The site on acylphosphatase considered here posed a mixed chemical problem: a binder had to accommodate several positively charged side chains, an exposed stretch of loop backbone and an aromatic ring within one surface. The starting binder was an antibody Fv. All structures and binding outcomes described below were computed, and none was tested by experiment.

Target sequence: MMQPAEQIFSCGFELFGRVQGVCLRKQTRDLATMNQVRGWVMNTDEGTVKGQLEGTLPKVNVLKFWLLNIGSPRSIIERAEFTPTKEITSHNFSRFSIRYHNVAATKKAI

Starting Fv: VH: EVQLVQSGAEVKKPGESLKISCKGSGYIFTNYLMGWVRQMPGKGLEWMGYINPDDGTTRYSEKFKVQVTISADKSISTAYLQWSSLKASDTAMYYCARYDDVDDENLPILVWGQGTLVTVSS VL: DIVMTQTPLSLSVTPGQPASISCRSSQSLLDSYQYSLLHWYLQKPGQSPQLLIYEASNRFSGVPDRFSGSGSGTDFTLKISRVEAEDVGVYYCMQSDALPLTFGQGTKVEIK

This is the structural model for those sequences.
């Protein structure tokens, strides 16, 4: 069934505090999936959590509220930075994914 | 950069004790579960267990539960795998393997140490 | 314990040709949100395992796009569209749905 034209919004974020190793990325992915929000989330080398939210405005706002005010049970989000929420013409992501930097203990020395 | 550096190869006799180490660097050690994986010569990979380095809690594969002890010293970002009495059948390569989070054992293993070869023979 | 079964156990490939490795689990690896908790690793000769594909189909950072994963639930496939010499090694599937974590037996890929 064809839906009415949907307004799709995009918002980037970065979270500061005790945000890595506290199940925050998984819970962000689970909540995003539950709300039909696409995008990604990852740990950074600087100890922060970064990501992108893509979906309808109400659903993107559900994620932003959770990231700003709640987080995972063991997280302590001291600061959250969001890019301006912008309308986009089409989806850039097919689902919500956890992303990874190249973290390799087996990186060749030579 | 995230690295796991393991202690060097060991040649031991049956009945001897052994403690091998895995030092993590480039990340906050207590934020990630640290696992151990055995690879017997010419064989595949076997998960042995993990430690939560923040609180010291451990989970073991039933196969290895009474054979080894997994521990960590968070003050020096180091995990350990220890035998009180080695057997010839303990001859294998042992990898430390960092999970992707401390509170979620369902995430993939991302980072592997270089391995420690343990040889147990008379 | 979840049993992971790989086929074939050995694969000899002419350079530039495709390769396909199958992995089957004894029970569904879907989580509550329909993600398949199945991952693929490559162990090159003399090296530690390295992650190639996570959650069935996502390429890990730095992994060439000639590697692709597919499947869901119990049946999974790793494909290499054009095998290169550097792809030689043993490929393992691993499930993270339940403890103990379990690996497939491995598929040795070599160039003929």
């Amino acid at each position: 069934m064809m839906q009415p034209a949907e307004q799709i919004f995009s918002c980037g974020f970065e979270l500061f505090g005790r945000v890595q190793g506290v199940c925050l990325r998984k819970q962000t992915r689970d909540l995003a999936t539950m709300n039909q929000v696409r995008g990604w989330v990852m740990n950074t080398d600087e100890g922060t959590v970064k990501g992108q939210l893509e979906g309808t405005l109400p659903k993107v706002n559900v994620l932003k509220f959770w990231l700003l005010n709640i987080g995972s049970p063991r997280s302590i989000i001291e600061r959250a930075e969001f890019t301006p929420t912008k309308e986009i013409t089409s989806h850039n992501f097919s689902r919500f994914s956890i992303r990874y930097h190249n973290v390799a203990a087996t990186k060749k020395a030579i | 950069e995230v690295q796991l550096v393991q202690s060097g190869a060991e040649v031991k006799k049956p009945g001897e004790s052994l403690k091998i180490s895995c030092k993590g660097s480039g990340y906050i050690f207590t934020n990630y579960l640290m696992g151990w994986v055995r690879q017997m010569p010419g064989k595949g990979l076997e998960w042995m267990g993990y430690i939560n380095p923040d609180d010291g809690t451990t989970r073991y594969s039933e196969k290895f539960k009474v054979q080894v002890t997994i521990s960590a010293d968070k003050s020096i970002s180091t995990a350990y795998l220890q035998w009180s009495s080695l057997k010839a059948s303990d001859t294998a390569m042992y990898y430390c393997a960092r999970y992707d989070d401390v509170d979620d054992e369902n995430l993939p293993i991302l980072v592997w140490g270089q391995g420690t070869l343990v040889t147990v023979s008379s | 314990d979840i049993v992971m079964t790989q086929t074939p156990l050995s694969l000899s490939v002419t350079p530039g040709q495709p390769a396909s490795i199958s992995c089957r689990s004894s029970q569904s690896l879907l989580d509550s949100y329909q993600y398949s908790l199945l991952h693929w690793y490559l162990q090159k000769p003399g090296q530690s395992p390295q992650l190639l594909i996570y959650e069935a189909s996502n390429r890990f950072s730095g992994v060439p796009d000639r590697f692709s994963g597919s499947g869901s639930g119990t049946d999974f496939t790793l494909k290499i569209s054009r095998v290169e010499a550097e792809d030689v090694g043993v490929y393992y599937c691993m499930q993270s749905d339940a403890l103990p974590l379990t690996f497939g037996q491995g598929t040795k890929v070599e160039i003929k």

The prefixes H: and L: mark the binder's heavy and light chains, and unprefixed residues belong to the target. Numbering is sequential along each chain. Each variant was made from, and compared with, the best design to that point, termed the baseline.

Predicted binding after H:D101E, L:Y54R and L:F60W was reduced. In CDR-H3, H:D101 had formed a salt bridge with R25 and hydrogen bonds to the backbone of V22 and C23. L:Y54 and L:F60 had both rested against Y100, with the tyrosine also bonding to the backbone of I98. The variant could not be placed reliably on the target, and the loss could not be assigned to any one mutation.

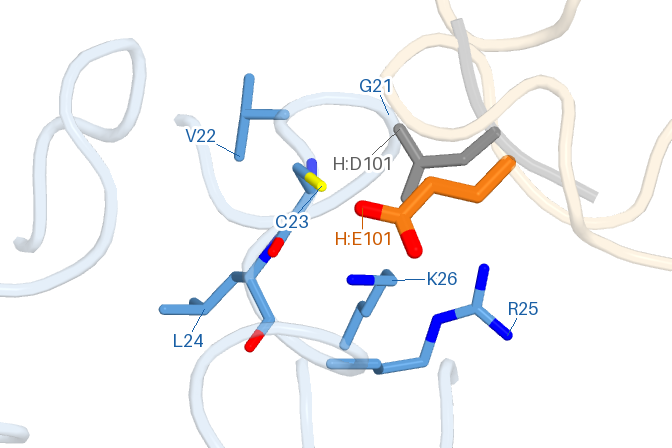
H:D101E overlaid on the baseline pose near G21 to K26, with the old side chain gray, the new one orange and target residues blue. Here and below, any dashes link polar atoms that lie close in one sampled model; the text goes by what most predictions agree on, which may be fewer bonds.

With H:D100P in place, modelled binding was stronger, and this variant became the baseline. Proline gave up the aspartate's salt bridge with R25 and hydrogen bond to Y100, but kept the backbone hydrogen bond to R25 and the packing against Y100. H:P108 gained contact with Y100, while H:D104 lost contact with C23. Proline restricts the backbone, so a better-organized CDR-H3 may have outweighed the lost polar interactions.

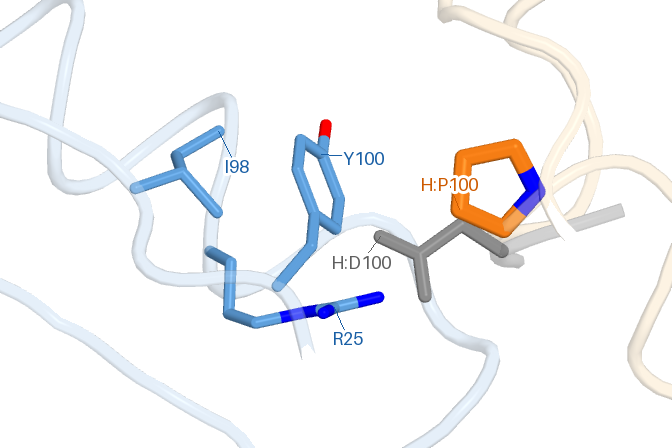
H:D100P beside target residues R25, I98 and Y100.

The predicted affinity conferred by H:V102E, H:D104E and L:E55Q trailed far behind that of the baseline. H:V102 had lain against G21, while H:D104 and L:E55 had paired with K26 and R29, respectively. No dependable binding geometry emerged. Charging a nonpolar contact, lengthening one acid and neutralizing another were all plausible costs.

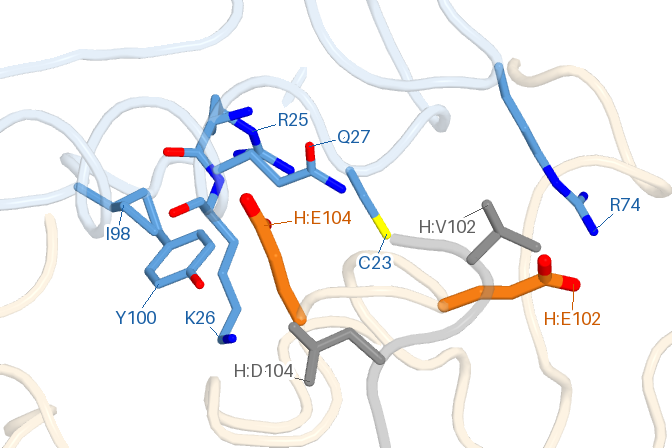
H:D104E and H:V102E superposed on the baseline pose, with target residues including C23, R25, K26 and R74.

H:N52F, H:P100L and H:L110G together put the binder in a much lower class of predicted affinity. H:N52 in CDR-H2 had only grazed R74, whereas H:P100 and H:L110 had both contacted Y100. Removing a leucine side chain and a proline's constraint may have loosened the packing around that ring, although the modelled complex was too uncertain to show this.

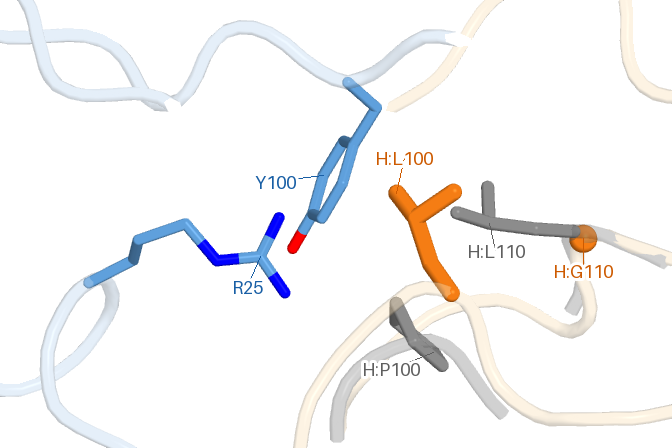
H:P100L and H:L110G overlaid on the baseline pose beside R25 and Y100.

The single mutation H:L107V weakened predicted affinity. This CDR-H3 leucine had made marginal contact with K26 and Y100, and the shorter valine brushed only Y100. The binder also shifted, losing the salt bridge from H:D104 to K26 and the packing of H:D101 against C23. The leucine may therefore have helped to position the loop despite touching the target so lightly.

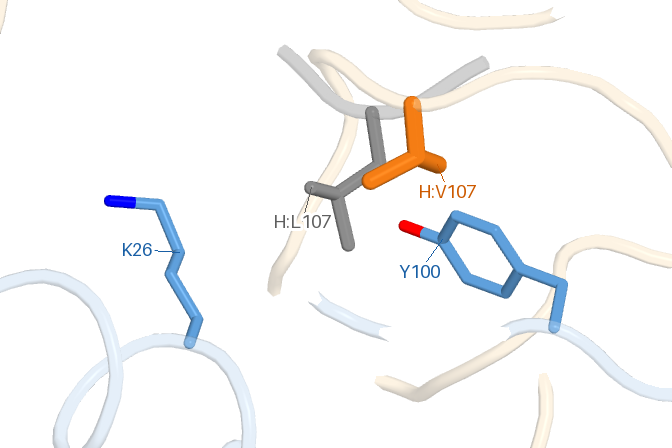
H:L107V with target residues K26 and Y100.

For the binder carrying H:D101M, H:D103Q and L:S61W, computed association was strongly disfavored relative to the baseline. The heavy-chain mutations removed the charges that had paired with R25 and R74, and tryptophan added bulk where L:S61 had just reached Y100 and N102. Either kind of change could have contributed, and the new contacts could not be established.

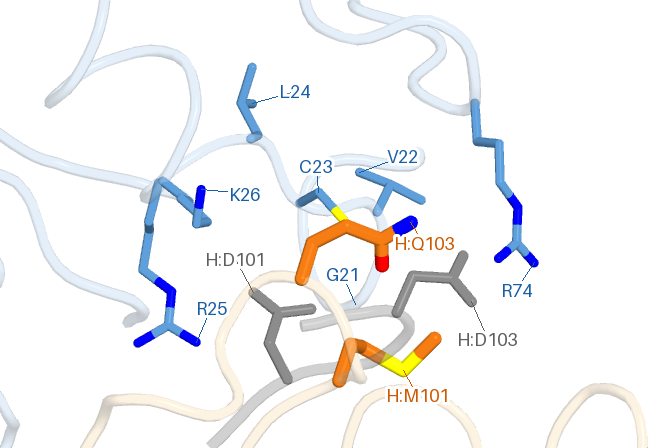
H:D101M and H:D103Q near the target segment G21 to K26 and R74.

Binding after L:S61R alone was predicted to be greatly reduced. The small CDR-L2 serine had sat at the edge of the interface by Y100 and N102, and the arginine variant had no reliable placement. Such light contacts did not explain so large a loss, though a long cationic side chain may have been poorly tolerated against an already basic site.

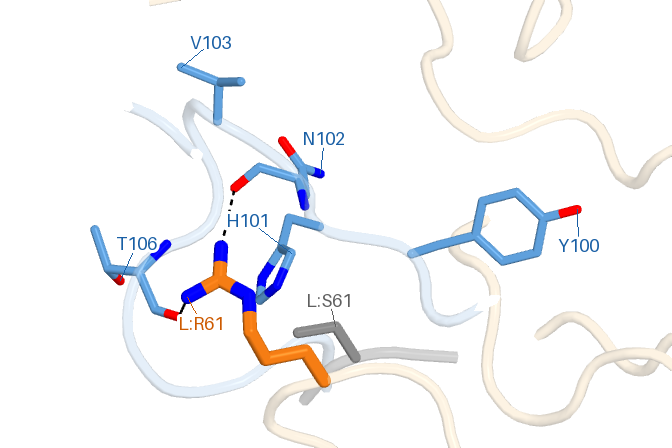
L:S61R beside Y100, H101, N102, V103 and T106.

With only H:D101E in place, modelled binding was weaker than for the baseline. Glutamate retained the salt bridge with R25, the packing against G21 and C23 and the hydrogen bonds to the V22 and C23 backbone, and it added a bond to the backbone of G21. The contacts thus did not account for the decline. The extra methylene may have introduced strain or flexibility where aspartate already fitted.

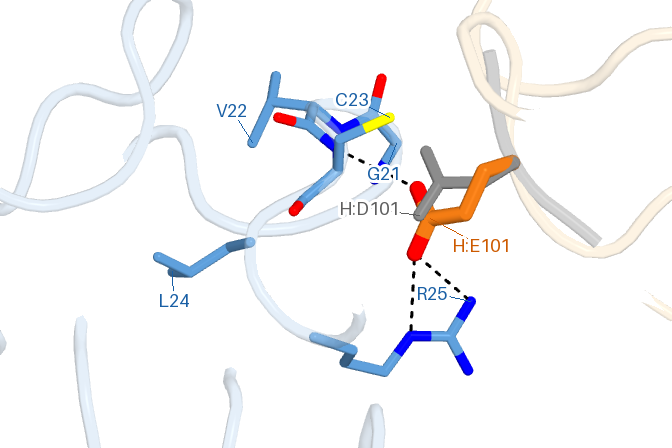
H:D101E against target residues G21 to R25.

The predicted affinity conferred by H:N31S, H:P100D and L:Y35D far exceeded that of the baseline, and all three mutations were carried forward. In CDR-H1, serine exchanged a hydrogen bond to the Q20 backbone for one to R18 while staying against G21. The restored H:D100 regained its salt bridge with R25. In CDR-L1, L:Y35 had lain against R29, T33 and R95 and bonded to T33 and the F96 backbone; aspartate instead formed salt bridges with R29 and R95.

Elsewhere, H:V102, H:L107 and L:Y33 gained packing against V22, Y100 and R29, respectively, while the salt bridges from H:D104 to K26 and from L:D31 to R29 were lost. Better charge pairing was a reasonable explanation for the gain, but no mutation could be credited individually.

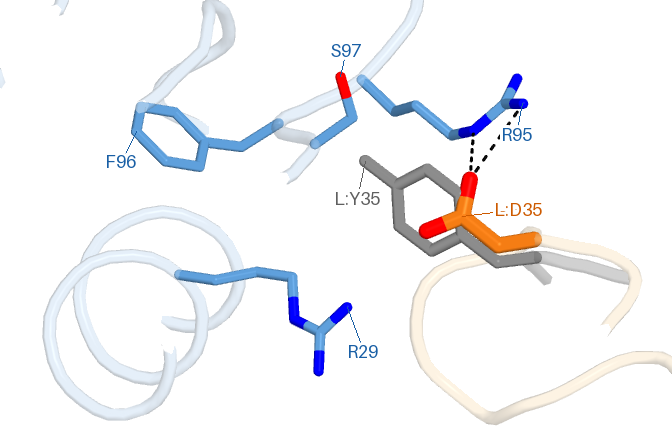
L:Y35D near R29, R95, F96 and S97, with the previous binder superposed on the new pose.

With H:D54G, H:D100P and L:L101S, predicted affinity was severely compromised. Glycine abolished the CDR-H2 salt bridge with R74, and proline again removed the one with R25. Position L:101 in CDR-L3 made no persistent target contact before or after. H:D101 also lost its bond to the V22 backbone, and H:V102 its contacts with V22 and R74. Because H:D100P alone had been favorable earlier, the loss probably reflected the accompanying mutations or the changed background.

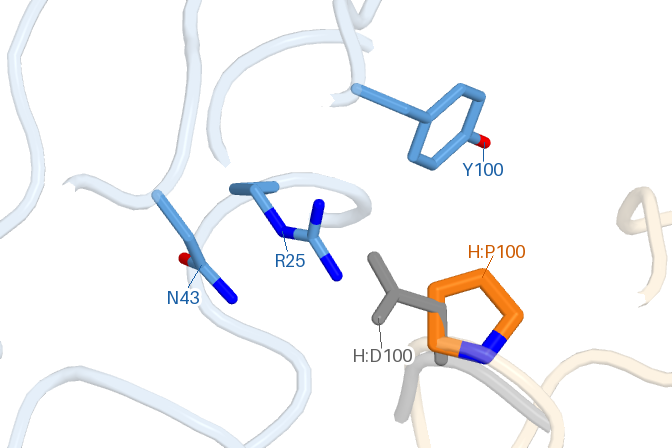
H:D100P with target residues R25, N43 and Y100.

H:S31I on its own sharply weakened predicted affinity. Isoleucine lay against Q20 and G21 but could not replace the serine's hydrogen bond to R18. H:V102 lost contact with R74, and L:Y54 lost a bond to the Y100 backbone. New contacts from H:Y32 to Q20 and from H:D103 to C23 did not compensate, suggesting that a small hydroxyl suited this polar edge better than a branched hydrocarbon.

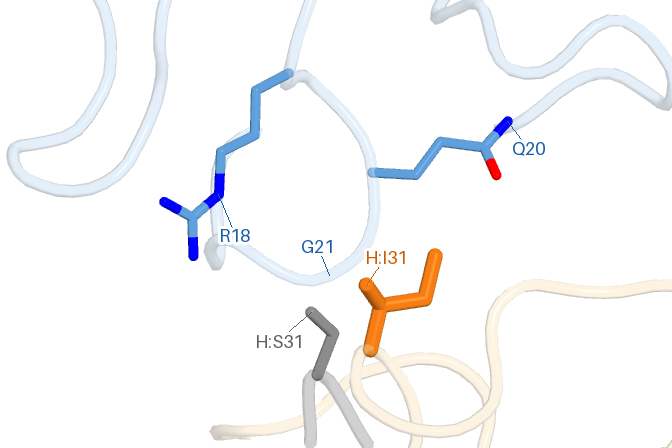
H:S31I beside R18, Q20 and G21.

For the binder carrying H:D100S, H:V102D and L:D35Y, modelled association was heavily disfavored. The mutations removed acids that had paired with R25, R29 and R95, and placed a charge where valine had packed against V22 and R74. No trustworthy pose was obtained, but the result suggested that an acid added at one position could not simply stand in for those removed elsewhere.

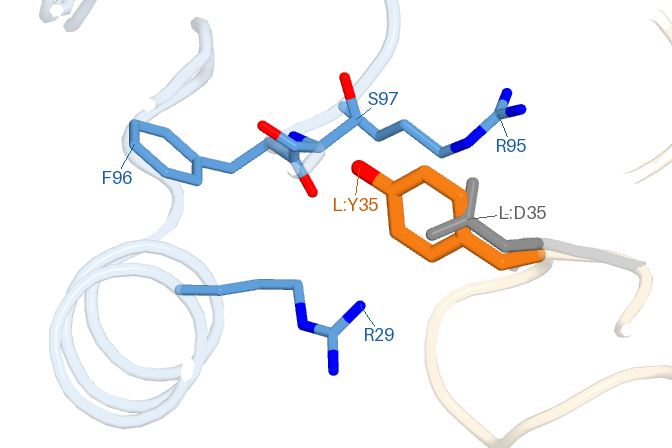
L:D35Y overlaid on the baseline pose near R29, R95, F96 and S97.

Predicted binding after H:Y32L, H:D100W and L:Q34Y was much reduced. H:Y32 had contacted G21, H:D100 had engaged both R25 and Y100, and L:Q34 had only skimmed R95. Tryptophan removed a charge and may have crowded CDR-H3, but the complex was poorly defined and the other mutations could equally have contributed.

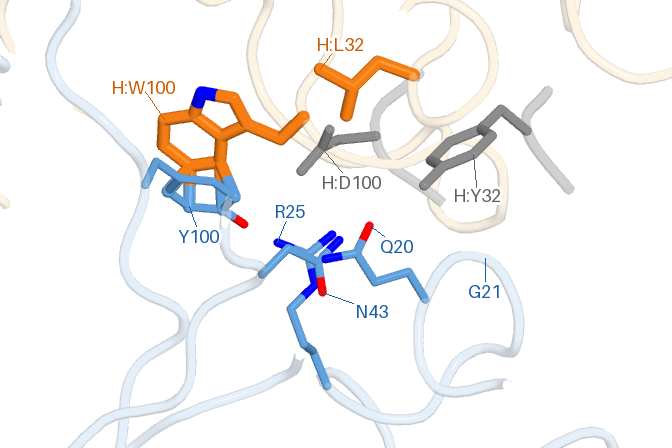
H:D100W and H:Y32L with Q20, G21, R25, N43 and Y100.

With H:S31D, H:V102W and H:P108W in place, computed binding was far weaker than for the baseline. The replaced residues had supplied the hydrogen bond to R18 and compact packing against V22, R74 and Y100. The variant's position on the target remained uncertain. The tryptophans may have been too large for the loop, and the effect of aspartate at H:31 could not be separated from theirs.

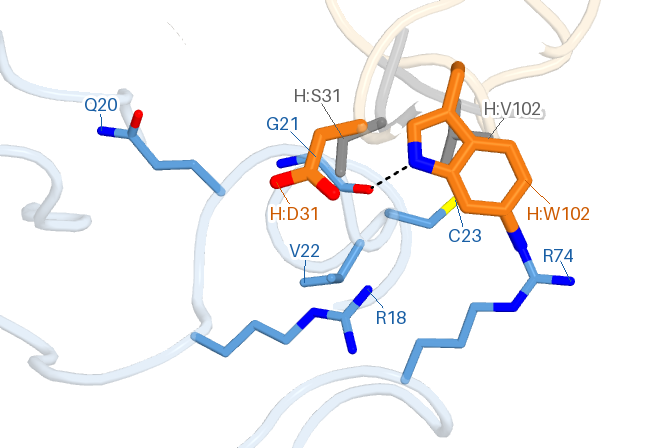
H:V102W and H:S31D near R18, Q20 to C23 and R74.

The best design overall was the variant produced by H:N31S, H:P100D and L:Y35D. Since H:P100D reversed the earlier mutation, it differed from the starting Fv only by H:N31S and L:Y35D. It was predicted to bind far better than the start, with moderate confidence in the modelled interface.

Final Fv: VH: EVQLVQSGAEVKKPGESLKISCKGSGYIFTSYLMGWVRQMPGKGLEWMGYINPDDGTTRYSEKFKVQVTISADKSISTAYLQWSSLKASDTAMYYCARYDDVDDENLPILVWGQGTLVTVSS VL: DIVMTQTPLSLSVTPGQPASISCRSSQSLLDSYQDSLLHWYLQKPGQSPQLLIYEASNRFSGVPDRFSGSGSGTDFTLKISRVEAEDVGVYYCMQSDALPLTFGQGTKVEIK

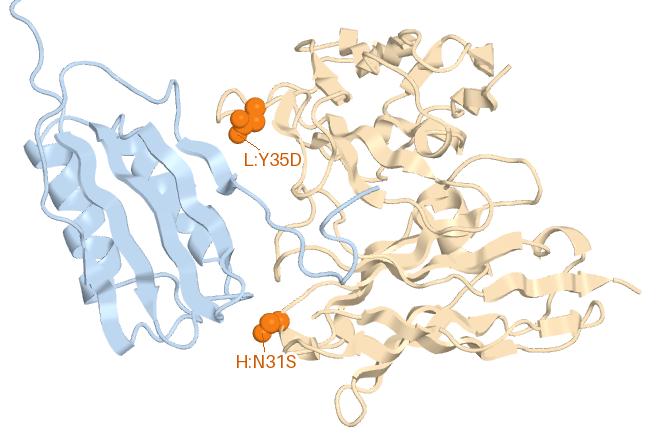
The whole final complex, with the target pale blue, the binder pale orange and the side chains that differ from the start as orange spheres.

Taken together, the predictions favored a binder that met the target's arginines with well-placed carboxylates: H:D100 and H:D101 at R25, H:D54 and H:D103 at R74, and L:D35 at R29 and R95. Most of these assignments rested on modelled contacts and combined mutations. Single mutations showed that aspartate was preferred to glutamate at H:101, where it also bonded to the target backbone, and that proline could outperform aspartate at H:100 in the starting background. Alongside the charges, the favored design surrounded Y100 with nonpolar and aromatic side chains from H:L107, H:P108, H:L110, L:Y54 and L:F60, set a compact valine at H:102, and kept small polar serines at H:31 and L:61. The predictions argued against lengthening H:D101, shortening H:L107, or placing isoleucine at H:31 or arginine at L:61. Less directly, they also disfavored removing several paired acids at once or introducing bulky aromatics into CDR-H3.